Designing an antibody Fv against a DUF4364 family protein

The target is a DUF4364 family protein from a Candidatus Bathyarchaeota archaeon.

Target sequence: MKNLNTELAKVILHELNRQPLSRTELEKHTLQKAGTHATFESTFNHLVYGGYVEKNSPKYRAKYVMTDKGVAMLKALEESKH

Starting Fv, numbered sequentially along each chain: VH: EVQLQESGAELMKPGASVKISCKATGYTFNKYDMEWIKQRPGHSLEWIGEIDLGEGSGYYNEKVKGKVTFTADASSNTAYMQLSSLTSEDSAVYYCARIGLGFRYWGQGTTLTVSS VL: DIELTQSPATLSVTPGDSVSLSCRASQSVEDDLHWYQQKSHESPRLLIKYADQLLSGIPSRFSGSGSGTDFTLSINSVETEDFGVYFCQQVKSDRVTFGGGTKLDIK

Predicted complex (target, then binder):
């Protein structure tokens, strides 16, 4: 996925840095930045398939956490804005 | 690195109870649920259930309700599975596992033999 | 529960052969299907996540394909270290299930 929405990805990762959140909670917390469900879904799926975030259990409605790869991505995104 | 270390093999008599441990290292213990899987000789893998290590609550496969209890000790980063009223059908290898886009991390397995 | 049917039950091959292992789900699991290898006396090892995503460190001769109900694990040019049992797993439902396994044996 070449066209990652890096601003939304940063916000998603920042929310997960604070606490584990379900997919629905995360979309609600990032709605202002995402603007649409489709934009959130595309960005979030990129983070999941890329291994930056993952479920903390196999349950369908499990919460998500950042992986070590996700933590590194967030750090890099924060540094590039300065 | 993530590692899951299980307790040693158990030889038990029918009717007894046994407690299998799984010590987790290399990550924050209560960040992920702990999964438990059974494998009888010559059979496939059977998911037993999981424990939410933050809340301490277990979610069990219906097939094992009343047989299995999950507990944990956060101070030692150890999850436990207790099996009660053992029968020969409980003879199996028992794995603990942690999710990571699939069950990426597995304990080495605990062999339980129930023999009269 | 979602049943996963693996075929064949046993596949006997000579090193260098290419093989395909089948996993069929009783209802759609979309892409929520994983593949594991289990060698004798070892824990299962995750090979492929989400139908077709090869884990880091797994040889490129392994590949996965399919979606919905029909999935395939392919091994191009089997090596002696590949013999063992292969399991598919669905995580679409909260009640995780595994296939019955395919044993890959030396001919």
């Amino acid at each position: 996925m070449k066209n990652l929405n890096t601003e939304l990805a940063k916000v998603i990762l920042h929310e997960l840095n604070r606490q584990p959140l379900s997919r629905t909670e995360l979309e609600k917390h990032t709605l202002q930045k995402a603007g649409t469900h489709a934009t959130f879904e595309s960005t979030f799926n990129h983070l999941v398939y890329g291994g930056y975030v993952e479920k903390n259990s196999p349950k369908y409605r499990a919460k998500y956490v950042m992986t070590d790869k996700g933590v590194a991505m967030l750090k890099a995104l924060e540094e590039s804005k300065h | 690195e993530v590692q899951l270390q299980e307790s040693g093999a158990e030889l038990m008599k029918p009717g007894a109870s046994v407690k299998i441990s799984c010590k987790a290292t290399g990550y924050t213990f209560n960040k992920y649920d702990m999964e438990w899987i059974k494998q009888r000789p010559g059979h496939s893998l059977e998911w037993i259930g999981e424990i939410d290590l933050g809340e301490g609550s277990g979610y069990y496969n219906e097939k094992v309700k009343g047989k299995v209890t999950f507990t944990a000790d956060a101070s030692s980063n150890t999850a436990y599975m207790q099996l009660s009223s053992l029968t020969s059908e409980d003879s199996a290898v028992y794995y603990c596992a942690r999710i990571g886009l699939g069950f990426r991390y597995w304990g080495q397995g605990t062999t339980l033999t129930v023999s009269s | 529960d979602i049943e996963l049917t693996q075929s064949p039950a046993t596949l006997s091959v000579t090193p260098g052969d290419s093989v395909s292992l089948s996993c069929r789900a009783s209802q759609s699991v979309e892409d929520d299907l994983h593949w594991y290898q289990q060698k004798s006396h070892e824990s299962p090892r995750l090979l492929i996540k989400y139908a077709d995503q090869l884990l880091s460190g797994i040889p490129s001769r392994f590949s996965g394909s399919g979606s919905g109900t029909d999935f395939t694990l392919s091994i191009n040019s089997v090596e002696t270290e590949d013999f063992g049992v292969y399991f598919c797993q669905q995580v679409k439902s909260d009640r995780v299930t595994f296939g019955g396994g395919t044993k890959l044996d030396i001919k």

All structures and outcomes here are computed rather than measured, so read every change in binding as a prediction.

Trial 1 makes VH L101A in CDR-H3, and predicted affinity rises. The starting Fv cannot be placed reliably on the target, whereas the variant docks with VH Ala101 just grazing target Glu54. A smaller side chain may let the loop approach, though there are no earlier contacts to compare. The replacement is kept.

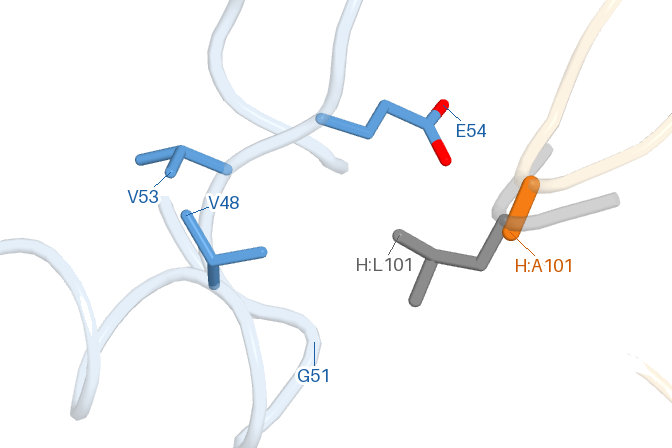
VH L101A near target Val48, Val53 and Glu54, with the old side chain gray, the new one orange and target residues blue. Throughout, dashed lines are the polar contacts of just the one model drawn; the text goes by what most predictions agree on, which may be fewer bonds.

Trial 2 tries VH Y32K/E55Y, which is predicted to bind far worse than the best design so far. VH Tyr32 had hydrogen-bonded to target Glu54 and rested against Glu54, Asn56 and Val65, while VH Glu55 formed a salt bridge with target Lys63. With both replaced, no dependable binding mode remains, and either could be responsible.

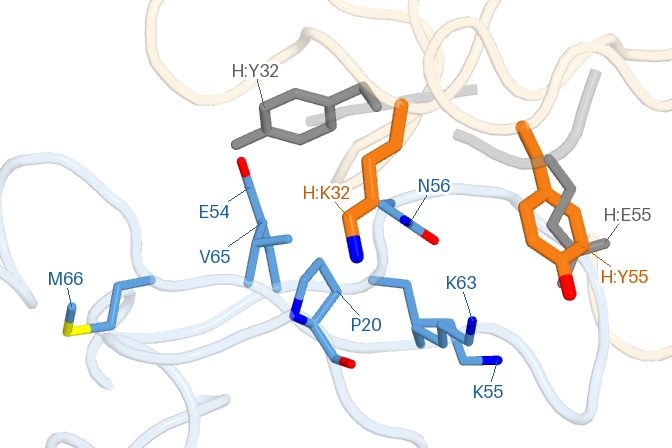
VH Y32K/E55Y laid onto the earlier design's pose, with target Glu54, Asn56, Lys63 and Val65.

Trial 3 makes VH Y32W alone, and predicted affinity falls sharply. Tryptophan is still aromatic, but it is bulkier and lacks the hydroxyl that can bond to target Glu54. Either difference might matter in this background, but the docking is too uncertain to tell.

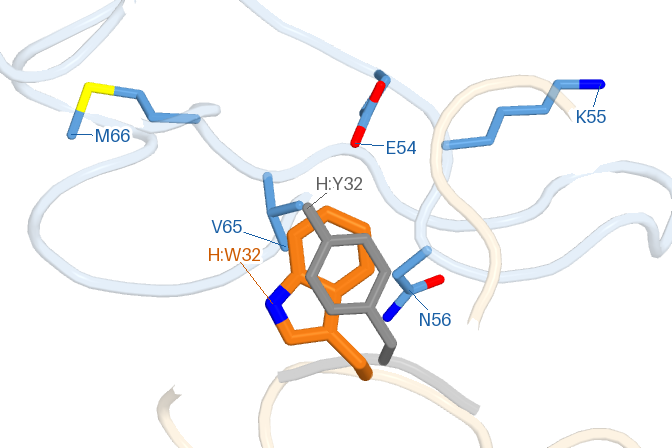
VH Y32W beside target Glu54, Asn56 and Val65.

With VH D33I in trial 4, predicted affinity is much lower. VH Asp33, in CDR-H1, had a backbone-to-backbone hydrogen bond with target Asn56, contact with Ser57 and a salt bridge to Lys59. The variant has no clear placement, perhaps because a branched hydrocarbon suits this polar loop poorly.

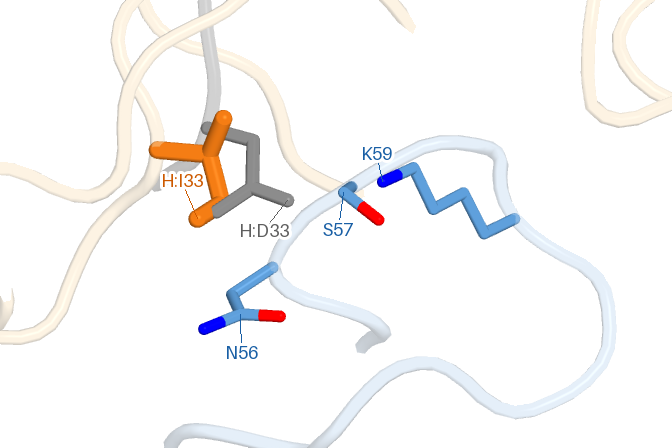
VH D33I beside target Asn56, Ser57 and Lys59.

Trial 5, VH D33H, is predicted to bind better. Histidine gives up the salt bridge to target Lys59, but keeps the backbone bond and lies against both Asn56 and Ser57. VL Asp94 now touches target Lys59 and pairs with Arg61, while VL Val91 eases off target Pro58. A negative charge at VH 33 therefore seems dispensable, and histidine is carried forward.

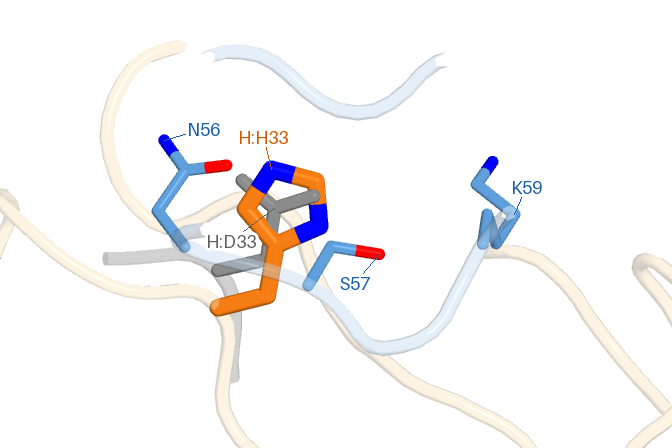
VH D33H with target Asn56, Ser57 and Lys59.

Trial 6 makes VL Q53E in CDR-L2, and predicted affinity is essentially unchanged. The glutamine leans on target Tyr49, while the glutamate finds no lasting partner, suggesting that this contact contributes little. Glutamine stays.

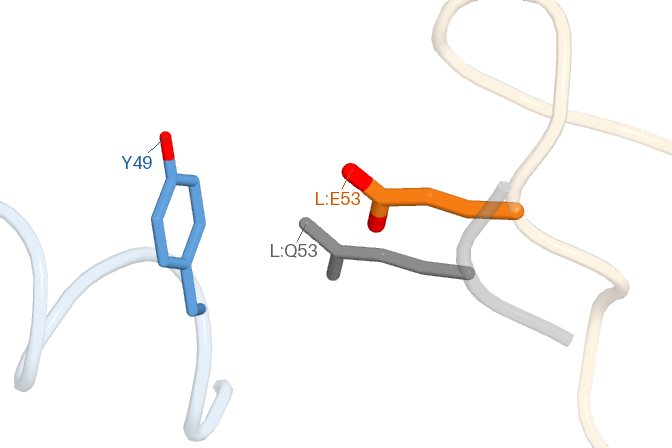
VL Q53E near target Tyr49.

Trial 7 puts VH Y32W next to the new VH His33, and predicted affinity is lower. Tryptophan still meets target Asn56 and Val65 but loses tyrosine's hydrogen bond and packing with Glu54. VH Arg98 also loses its salt bridge to that glutamate, and VH Lys31 lets go of target Val65 and Met66. The larger ring appears to unsettle its neighbors here, and it is not kept.

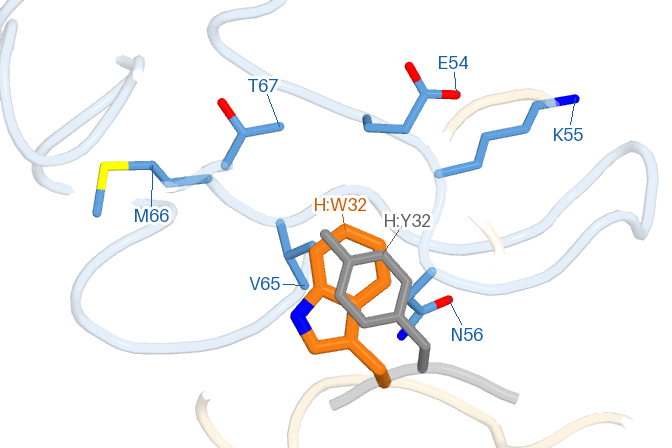
VH Y32W with target Glu54, Asn56, Val65 and Met66.

Trial 8, VL V91W in CDR-L3, is predicted to bind about as well as the best design so far. Tryptophan presses against target Pro58, which valine only brushed, and VH Trp47 joins it. However, VL Asp94 loses target Lys59 and Arg61. The gains and losses may cancel, and valine is retained.

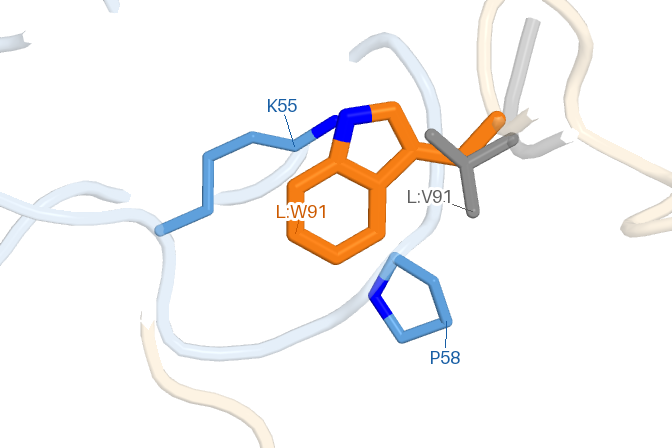
VL V91W near target Lys55 and Pro58.

Trial 9 combines VH K31N/H33N/I99D with VL Q53T, and predicted affinity falls steeply. The old residues held target Asn56, Ser57, Pro58, Val65, Met66 and Tyr49, and the variant has no trustworthy docking. Putting a charge where VH Ile99 lay against the target loop could be costly, but the four effects cannot be separated.

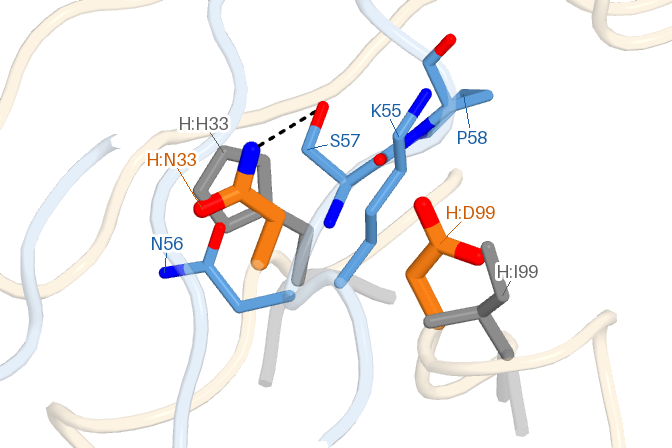
VH H33N/I99D beside target Asn56, Ser57 and Pro58.

Trial 10, VH Y32W/I99P/G100D/F103I, is predicted to bind much worse. VH Pro99 preserves the isoleucine's contacts, but VH Ile103 misses target Pro58, where the phenylalanine ring had rested. Target Glu54 loses its contacts with VH 32 and VH Arg98, and may be repelled by nearby VH Asp100. VL Asp94 also slips off target Lys59. No single replacement can take the blame.

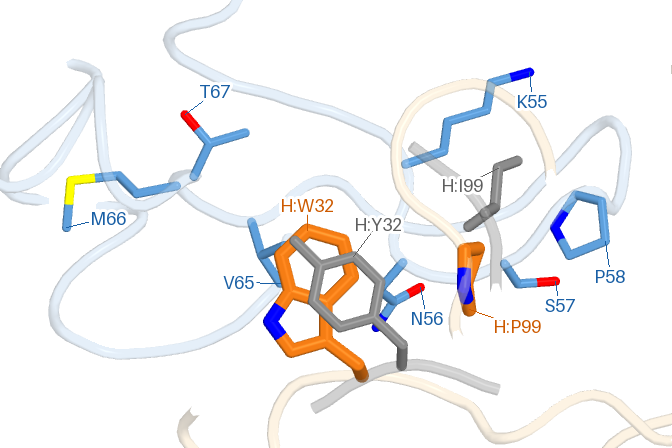
VH Y32W/I99P with target Asn56, Ser57, Pro58 and Val65.

Trial 11 makes VH K31N/Y32W/Y59D/I99S, and predicted affinity is higher. In CDR-H2, VH Asp59 forms a salt bridge with target Lys59, which tyrosine had only lain against. VH Asn31 keeps the backbone bond to target Asn56 and trades Val65 and Met66 for Pro20. VH Trp32 now reaches target Glu54 as well as Asn56 and Val65, while VH Ser99 only skims the loop that isoleucine had pressed on.

Around them, the backbones of VH Ala101 and VL Asp94 gain hydrogen bonds to target Glu54 and Lys59, respectively, and VL Val91 returns to target Pro58 as VH Glu35 leaves it. The salt bridges from VH Glu50 and VH Arg98 disappear. Since VH Y32W alone lowered predicted affinity, its companions probably accommodate or outweigh it, perhaps because serine lets the backbones draw closer. All four are carried forward.

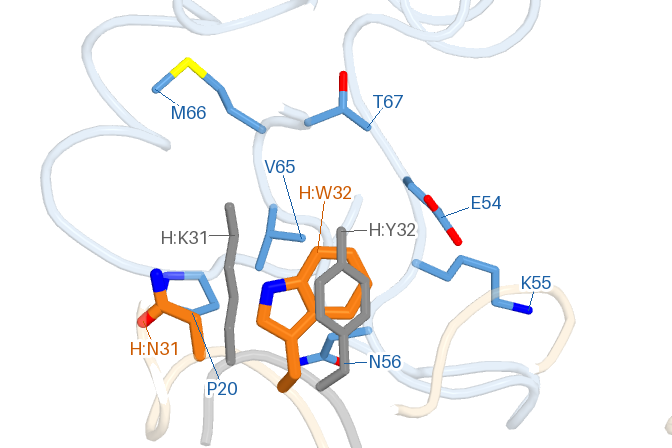
VH K31N/Y32W with target Pro20, Glu54, Asn56 and Val65.

Trial 12 joins VH E50L/F103Y to VL V91W/D94Q, and predicted affinity is far lower. Previously VH Glu50 hydrogen-bonded to target Ser57, VH Phe103 and VL Val91 both met target Pro58, and the VL Asp94 backbone bonded to target Lys59. Leucine cannot make that Ser57 bond, and two larger side chains may crowd the proline. Both explanations are guesses, as the variant cannot be placed reliably.

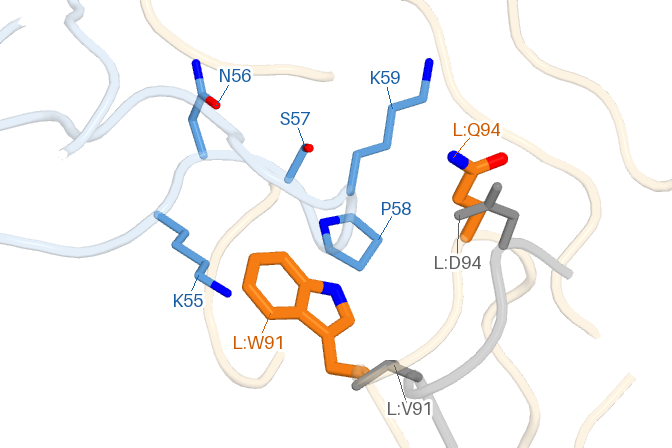
VL V91W/D94Q near target Ser57, Pro58 and Lys59.

In trial 13, VH E55D/A101V with VL E30S/V96L leaves predicted affinity about level. VH 55 and VL 30 have no lasting target contact before or after. VH Val101 keeps the backbone bond to target Glu54 and adds packing there, and VL Leu96 reaches target Pro58. The extra contact brings no evident benefit, and the set is dropped.

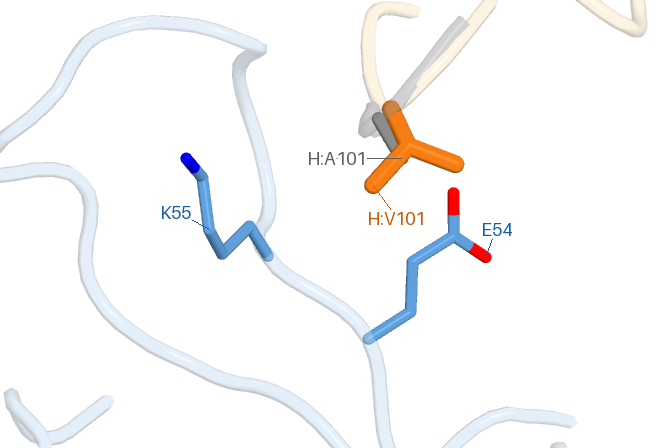
VH A101V beside target Glu54 and Lys55.

Trial 14, VH N30T/R104G, is predicted to bind better, and both replacements are kept. Neither position steadily touches the target before or after, so contacts do not explain the gain. An effect on loop shape or overall charge is possible.

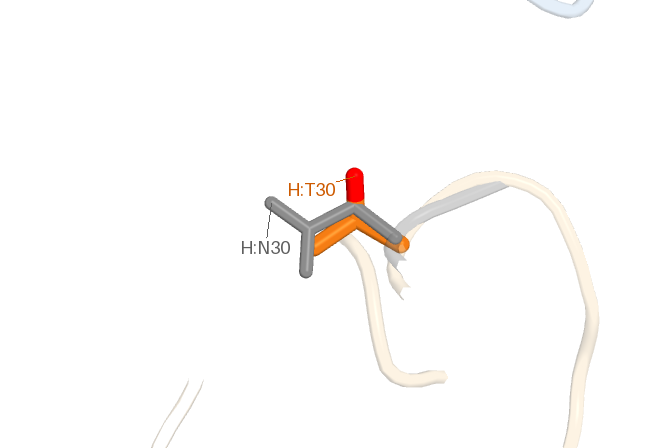
VH N30T, with no target residue close enough to draw.

Trial 15 makes VH S99L/G100L, and predicted affinity falls a long way. The two small residues had sat lightly along the target loop. VH Leu99 now pushes against target Lys55, Ser57 and Pro58, VH Leu100 finds no stable partner, and the Fv shifts. VH Glu50 regains its salt bridge, but VH Asn31 loses packing with target Val65, VH Ala101 loses packing with target Glu54, and VL Asp94 loses its backbone bond. The added bulk seems to displace more useful contacts.

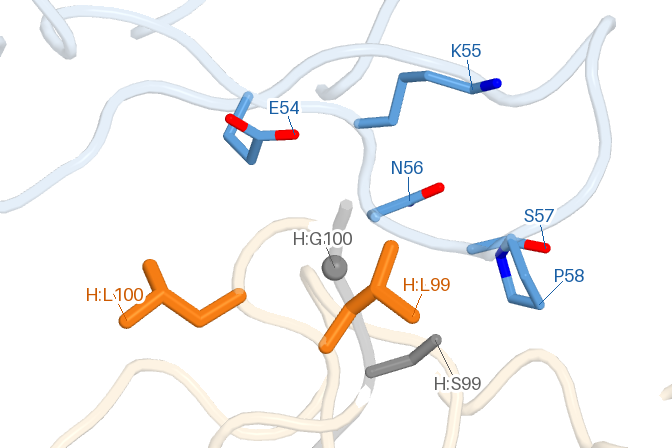
VH S99L/G100L along target Glu54 through Pro58.

Trial 16, VH S99F/G102A, is predicted to bind far worse. VH Phe99 lies against target Lys55, Ser57 and Pro58, while VH Ala102 loses glycine's faint contact with target Glu54. New contacts form at target Pro58 and Tyr60, but VH Asn31 leaves target Val65, and VH Trp32 and VH Ala101 no longer nestle against target Glu54. Again, a bulkier CDR-H3 may be prying that side away.

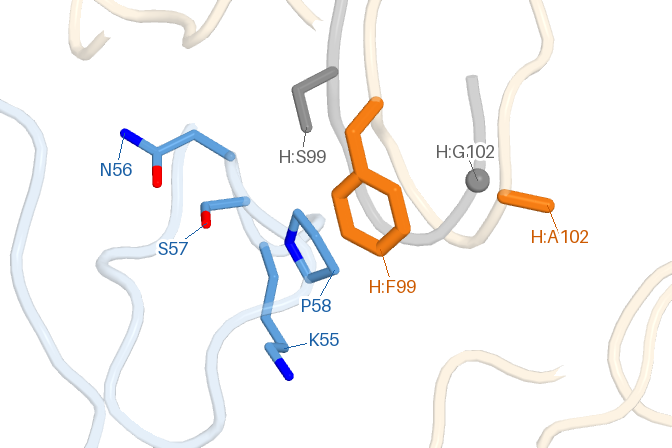
VH S99F/G102A along target Lys55 through Pro58.

The best design overall comes from trial 14 and is predicted to bind far better than the start. It carries VH N30T/K31N/Y32W/D33H/Y59D/I99S/L101A/R104G, with VL unchanged.

Final Fv: VH: EVQLQESGAELMKPGASVKISCKATGYTFTNWHMEWIKQRPGHSLEWIGEIDLGEGSGDYNEKVKGKVTFTADASSNTAYMQLSSLTSEDSAVYYCARSGAGFGYWGQGTTLTVSS VL: DIELTQSPATLSVTPGDSVSLSCRASQSVEDDLHWYQQKSHESPRLLIKYADQLLSGIPSRFSGSGSGTDFTLSINSVETEDFGVYFCQQVKSDRVTFGGGTKLDIK

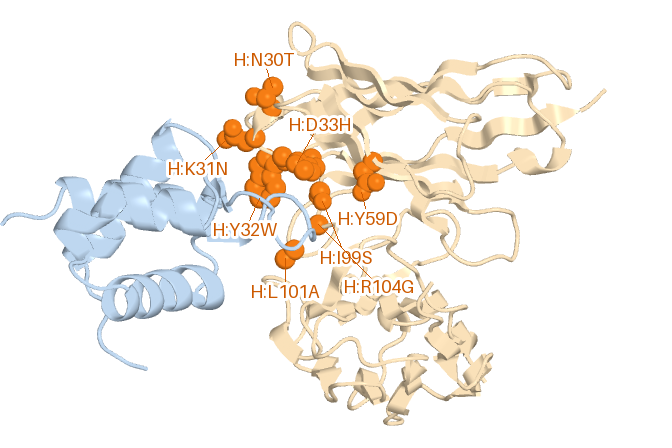
The whole final complex, with the target pale blue, the binder pale orange and side chains that differ from the start as orange spheres.

The predictions favor a binder that follows the target from Glu54 to Lys59, using backbone hydrogen bonds from VH 31, VH 33, VH 101 and VL 94. They favor polar asparagine at VH 31, histidine at VH 33 and an aromatic ring at VH 32 over target Glu54, Asn56 and Val65, with tryptophan succeeding only alongside other replacements. Acidic VH Glu50 and VH Asp59 suit target Ser57 and Lys59, while hydrophobic VH Phe103 and VL Val91 cover target Pro58.

They also favor small residues across VH 99 to 102, although only VH 101 was changed alone, and the noncontacting pair VH Thr30 and VH Gly104. They argue against bulk in that CDR-H3 stretch, isoleucine at VH 33, and extra packing around target Pro58 that comes at the expense of contacts with Glu54 and Val65.